# Editing a minibinder against 2-dehydro-3-deoxy-6-phosphogalactonate aldolase

How does a binder grip a surface where many side chains are tiny? This site on 2-dehydro-3-deoxy-6-phosphogalactonate aldolase, from Pseudomonadota, mixes alanines and glycines with exposed backbone and polar or charged groups. A 72-residue minibinder meets it with two helices. All structures and binding outcomes here come from computation, not measurement.

Target sequence: MSRPLIAILRGLTPPEAPAIAQALIDAGITRIEVPLNSPDPLDSIALLARDFGDRATIGAGTVLTPDQVQSVAAAGGRMVLSPNCDAAVIQATRAAGMDSFPGIMTPSEAFVALNAGASGLKLFPGELIGPKGLRAMRAILPANTAMWAVGGVSAENMGEWRQAGAAGFGIGSSLYKPGDDAATVTAKARAMVAAWDGVAA

Starting binder: SEEERENRRRKRRLMERIIRLYRIIINLMEQLRDGSKDPREIRKELRTAIEQFISAIKKLIEVIEKIEKEEQ

Structure prediction before any mutation:
């Protein structure tokens, strides 16, 4: 059973990708997203899917069009994250057999996403919405709706988000910044995994 | 053993990946036939999908061989 933690590797380059992915997987984070506004992102996705796809879920973020969904699928991706809620992108993702996590900030966007077949909802930007906003959103959505908090999530605030009902997290700069080496990512990933595993705080 | 269970899970995941890639490859070939998009872009995507497909098949063969050795 994999942890519901998605590593968002904005700015990752293809030469860095194997070492960074290995560090994440060794620490226990097996859901890996390469945003499409990174350098040569489809090359990174293809390399990671080829070498790690049987041990990790590799996907793309910042996916804005159905054509990009096709490119991600062809590269071997298994999940698509988006900052916005676009029904055509959601539908294309599901038709390609991939999981879809569109960004939502309002109830209307949440119902559009669910009606289009989204696999889970990316509550984004988390810094502006907060755990109180997540709790309020959950009160009006179907009980089985998976809400993923993205934006400003850290080891320190993860417990508050969990208490508000977050099903999982997309984690960016708290886990990876451009130029981080594998040792740095290992340390950050272990801290994040420990925060997830240890809900006592 | 846990290693044996992991090999069977790996086999299942590889088979699922191969099936997804097969469907993608068919769709890309149909797009080339129908002429609906830039054929240079589709050919690049087709090459990538085929490379992923071949890699997954090679890994599946390795996993099957491990399982067969475990059953001896």

Each mutant is compared with the parent sequence, meaning the best design so far. Edited residues always belong to the binder.

## Methionine in place of Ala49

Q: Ala49, on the second helix, rests against target Ala74, and their backbones share a hydrogen bond. What does methionine do here?

A: The mutant comes out far behind in the prediction. It has no reliable bound pose, probably because the longer side chain holds the backbones apart.

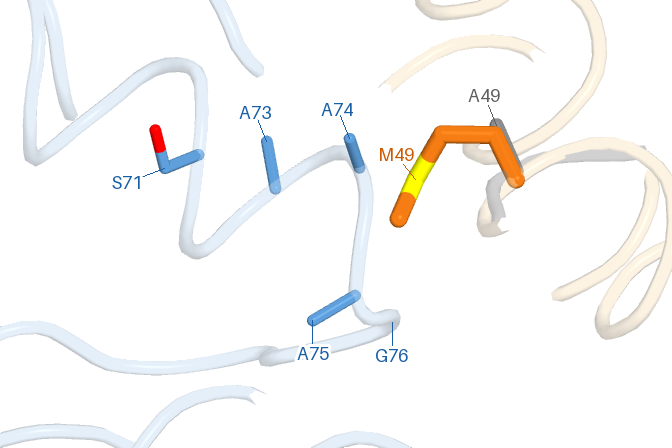
Methionine (orange) in place of Ala49 (gray), overlaid on the parent's pose, with target Ala73, Ala74 and Ala75 in blue. Here and below, any dashes link polar atoms that lie close in one sampled model; the text goes by what most predictions agree on, which may be fewer bonds.

## Valine in place of Thr48

Q: Thr48, also on the second helix, lies against target Ala75. How does the similarly shaped valine fare?

A: It comes out behind in the prediction, and its placement is uncertain. Exchanging a hydroxyl for a methyl adds no reach, but the contacts do not explain the loss.

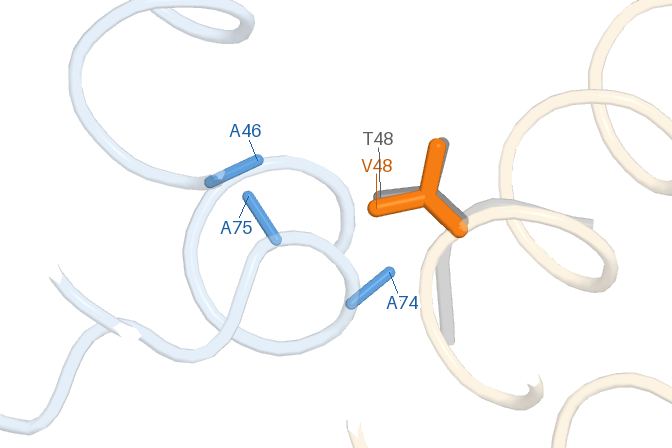
Valine in place of Thr48, with target Ala46, Ala74 and Ala75.

## Valine in place of Arg13

Q: Arg13, on the first helix, hydrogen-bonds to the backbone of target Asp54. What happens with valine?

A: This mutant comes out ahead in the prediction and becomes the parent sequence. Val13 only grazes target Gly53, Asp54 and Arg78, while binder Arg9 takes over the backbone bond. Removing a positive charge near target Arg78 may help.

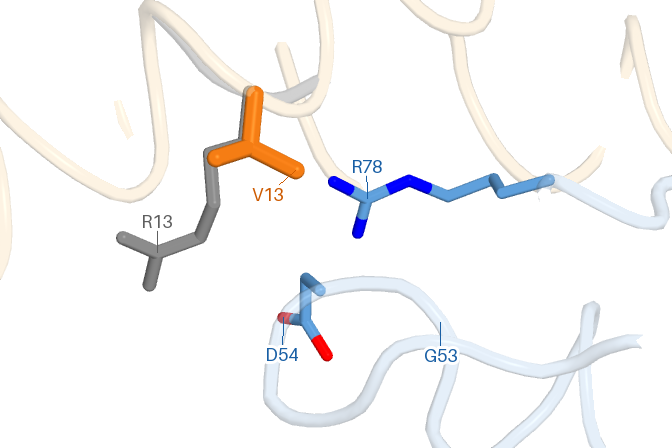
Valine in place of Arg13, with target Gly53, Asp54 and Arg78.

## Threonine in place of Gln31

Q: Gln31, late in the first helix, hydrogen-bonds to target Gln70. How does threonine compare?

A: In the prediction it comes out far behind, with no dependable pose. Threonine can form hydrogen bonds but is probably too short to make this one.

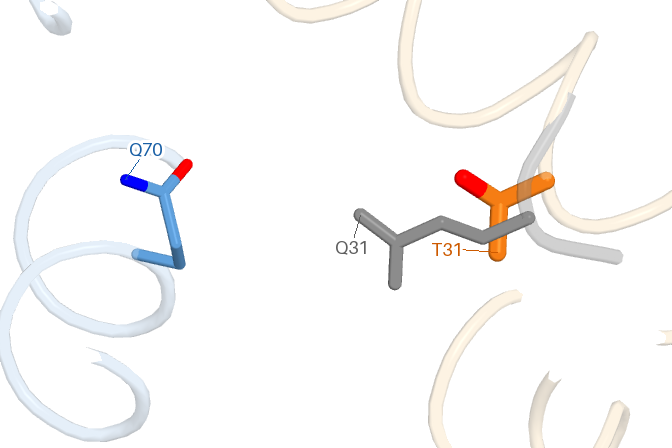
Threonine in place of Gln31, with target Gln70.

## Alanine in place of Gln52

Q: From the second helix, Gln52 hydrogen-bonds to the target backbone at Ala46, Arg50 and Ala75, and also touches target Gly76. What does alanine change?

A: The prediction puts this mutant far behind and cannot place it reliably. A methyl group cannot supply the amide's hydrogen bonds, which likely anchor the binder across two target helices.

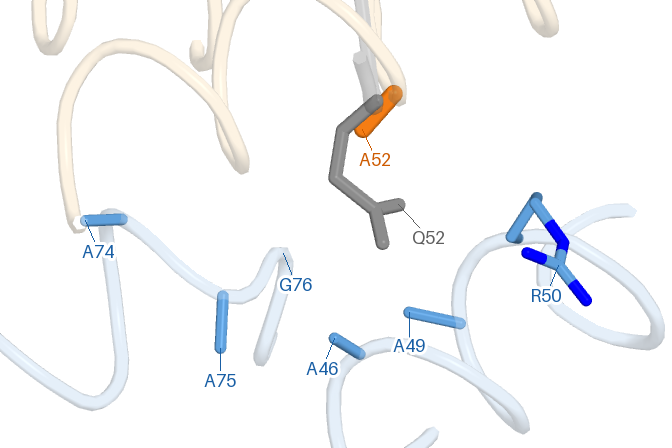
Alanine in place of Gln52, with target Ala46, Arg50, Ala75 and Gly76.

## Phenylalanine in place of Ala49

Q: Ala49 still meets target Ala74 backbone to backbone. What is the effect of phenylalanine?

A: It comes out far behind in the prediction. No convincing complex emerges, and, as with methionine, lack of room is the likely cause.

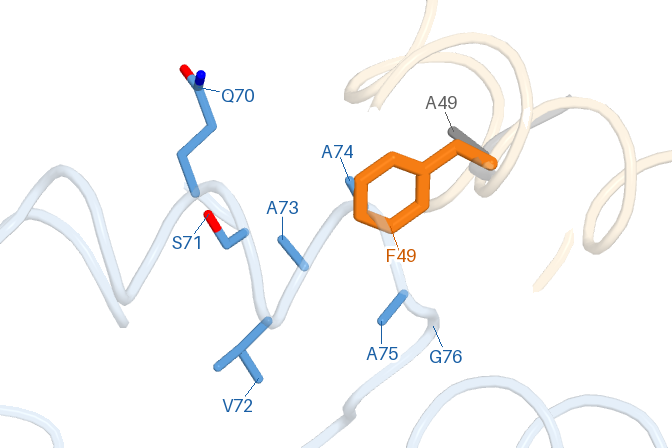
Phenylalanine in place of Ala49, overlaid on the parent's pose, with target Gln70 through Gly76.

## Serine in place of Gln31

Q: The parent sequence retains the hydrogen bond from Gln31 to target Gln70. How does serine do there?

A: Serine lands far behind in the prediction, leaving the pose unresolved. Together with threonine, it suggests that a short hydroxyl side chain cannot stand in for the long amide.

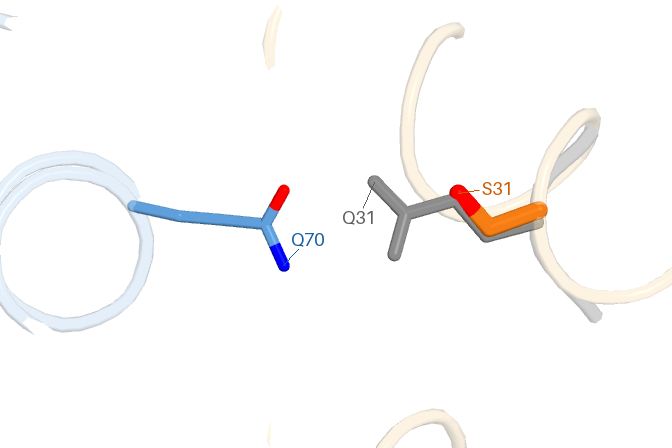
Serine in place of Gln31, overlaid on the parent's pose, with target Gln70.

## Leucine in place of Glu45

Q: Glu45, on the second helix, hydrogen-bonds to target Gln70 and Ser71 and presses against Ser71 and Ala74. What does leucine do?

A: The mutant comes out far ahead in the prediction, and the edit is carried forward alongside Val13. Leu45 lies across the same target residues without the hydrogen bonds. Burying a carboxylate means stripping away tightly held water, so a nonpolar side chain probably covers this patch at less cost.

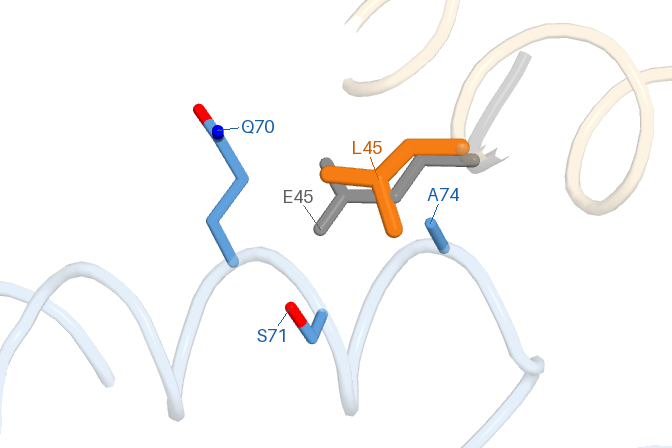
Leucine in place of Glu45, with target Gln70, Ser71 and Ala74.

## Serine in place of Lys59

Q: Lys59, farther along the second helix, hydrogen-bonds to the backbone of target Arg50 and Asp51. What follows from serine?

A: The mutant comes out about level in the prediction, so the parent sequence stays. Ser59 makes no lasting target contact, and binder Arg17 stops touching target Gly53. The lysine's bonds may add little because water can replace them.

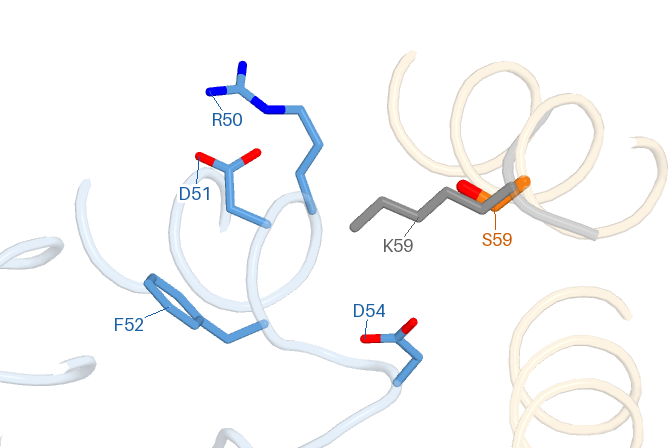
Serine in place of Lys59, with target Arg50 and Asp51.

## Threonine in place of Arg17 and glutamine in place of Arg20

Q: On the first helix, Arg17 hydrogen-bonds to the backbone of target Ala49 and touches target Gly53. Arg20 leans on target Gly97 and the like-charged Arg78. How do threonine and glutamine fare together?

A: The pair finishes roughly even in the prediction and is not kept. Thr17 hydrogen-bonds to target Arg78, Gln20 bonds to the backbone of target Gly77, and binder Glu16 gains a salt bridge to Arg78. However, binder Val13 loses contact with target Asp54, and binder Lys37 loses its salt bridge to target Asp67. The gains and losses may cancel.

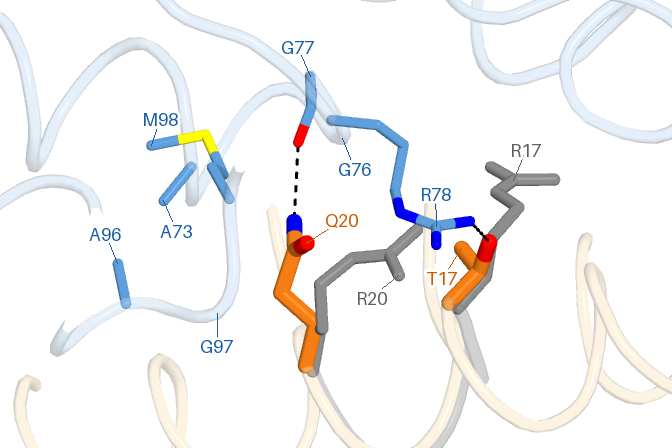
Threonine in place of Arg17 and glutamine in place of Arg20, with target Gly77, Arg78 and Gly97.

## Isoleucine in place of both Leu28 and Ala49

Q: Leu28, on the first helix, rests on target Gln70, while Ala49 touches and hydrogen-bonds to target Ala74. What happens with isoleucine at both?

A: This mutant comes out far behind in the prediction. Ile28 only brushes Gln70, and Ile49 touches Ala74 without the backbone bond. Binder Leu45 and Val13 lose their contacts with target Ala74 and Asp54, respectively. Crowding at position 49 would fit the earlier mutants, though the two edits cannot be separated.

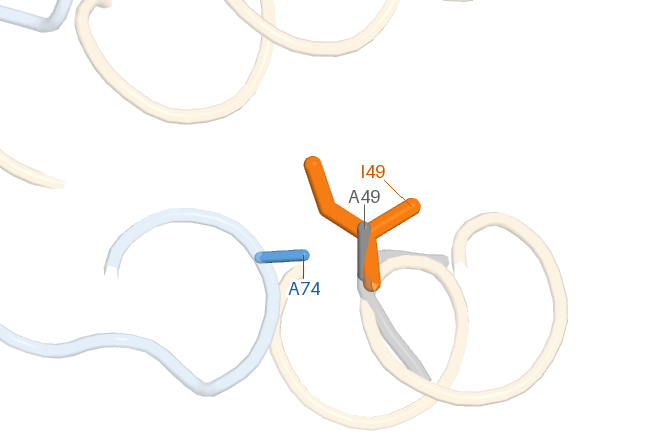
Isoleucine in place of Ala49, with target Ala74.

## Tyrosine in place of Ile24

Q: Ile24, on the first helix, nestles among target Ala73, Ala74 and Ala96. How does tyrosine compare?

A: Tyrosine falls far behind in the prediction and gives no trustworthy pose. Its long, polar-tipped ring probably fits poorly among these alanines.

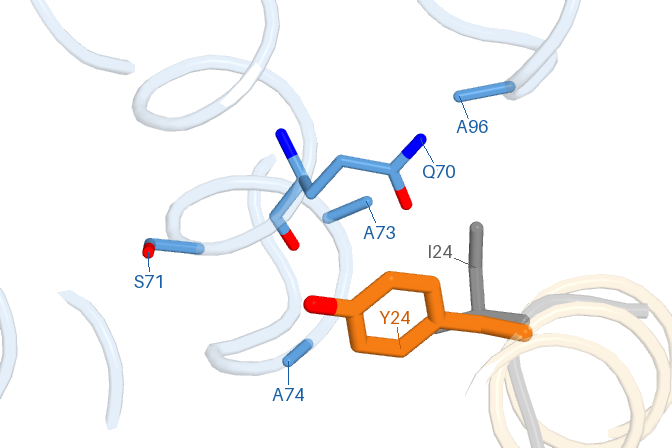
Tyrosine in place of Ile24, with target Ala73, Ala74 and Ala96.

## Arginine in place of Lys44

Q: Lys44, on the second helix, has no consistent contact with the target. What does arginine do?

A: The prediction has it about level, and lysine stays. Arg44 finds no steady partner either, which likely explains why this charge-preserving edit matters so little.

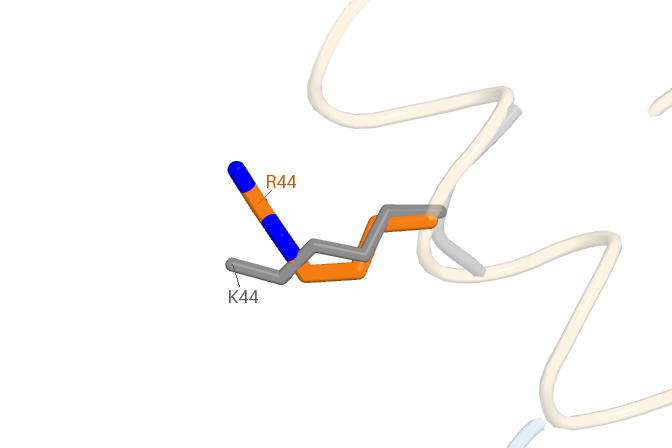
Arginine in place of Lys44, with no target residue near enough to draw.

## Asparagine in place of Leu14 and leucine in place of Thr48

Q: Leu14, on the first helix, lies against target Asp54, and Thr48 against target Ala75. What comes of asparagine at the first and leucine at the second?

A: Together they come out far ahead in the prediction, and both enter the parent sequence. Asn14 keeps the Asp54 contact and adds a hydrogen bond, while Leu48 covers target Ala74 as well as Ala75. Binder Arg20 gains contact with target Ala96, and binder Lys59 loses its bond to target Arg50.

An amide plausibly suits aspartate better than a hydrocarbon does, and leucine may reach nonpolar surface that the shorter valine cannot. Neither edit is tested alone, so the credit cannot be assigned.

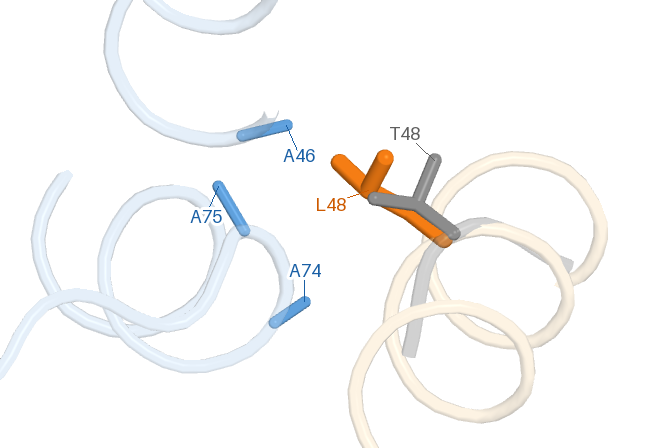
Leucine in place of Thr48, with target Ala46, Ala74 and Ala75.

## Glutamine in place of Leu21

Q: Leu21, on the first helix, makes only glancing contact with target Ala73, Ala74 and Gly76. How does glutamine fare?

A: It comes out far behind in the prediction, without a settled pose. Such light contacts hardly explain this. Leucine may support the packing between the binder's helices, or an amide may be costly to bury here.

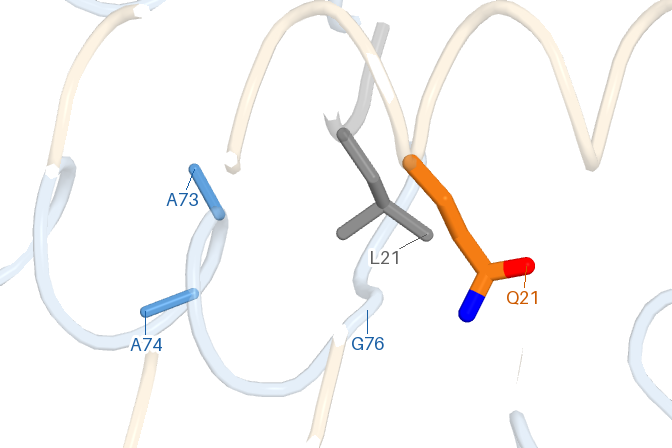
Glutamine in place of Leu21, overlaid on the parent's pose, with target Ala73, Ala74 and Gly76.

## The edits carried forward

The best design has valine in place of Arg13, asparagine in place of Leu14, and leucine in place of both Glu45 and Thr48. It comes out far ahead of the start in the prediction, with a confidently modelled interface.

Final binder: SEEERENRRRKRVNMERIIRLYRIIINLMEQLRDGSKDPREIRKLLRLAIEQFISAIKKLIEVIEKIEKEEQ

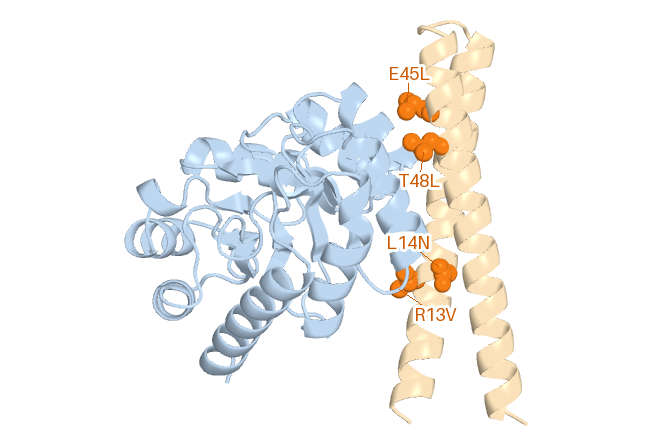
The final complex, with the target pale blue, the binder pale orange and side chains that differ from the start as orange spheres.

## What this target wants from a binder

The predictions favor aliphatic side chains around the target's Ala73 to Ala75 patch, supplied by binder Ile24, Leu45 and Leu48, with Leu21 nearby. Among them, small binder Ala49 lets the backbones meet. Around this center they favor amides: binder Gln52 for the target backbone, Gln31 for target Gln70 and Asn14 for target Asp54, although Asn14 and Leu48 are supported only as a pair. Valine is preferred to arginine at binder position 13, while positions 17, 20, 44 and 59 tolerate the edits tried.

On the binder, the predictions argue against bulk at 49, tyrosine at 24, shortened side chains at 31 or 52, valine at 48, glutamate at 45 and glutamine at 21.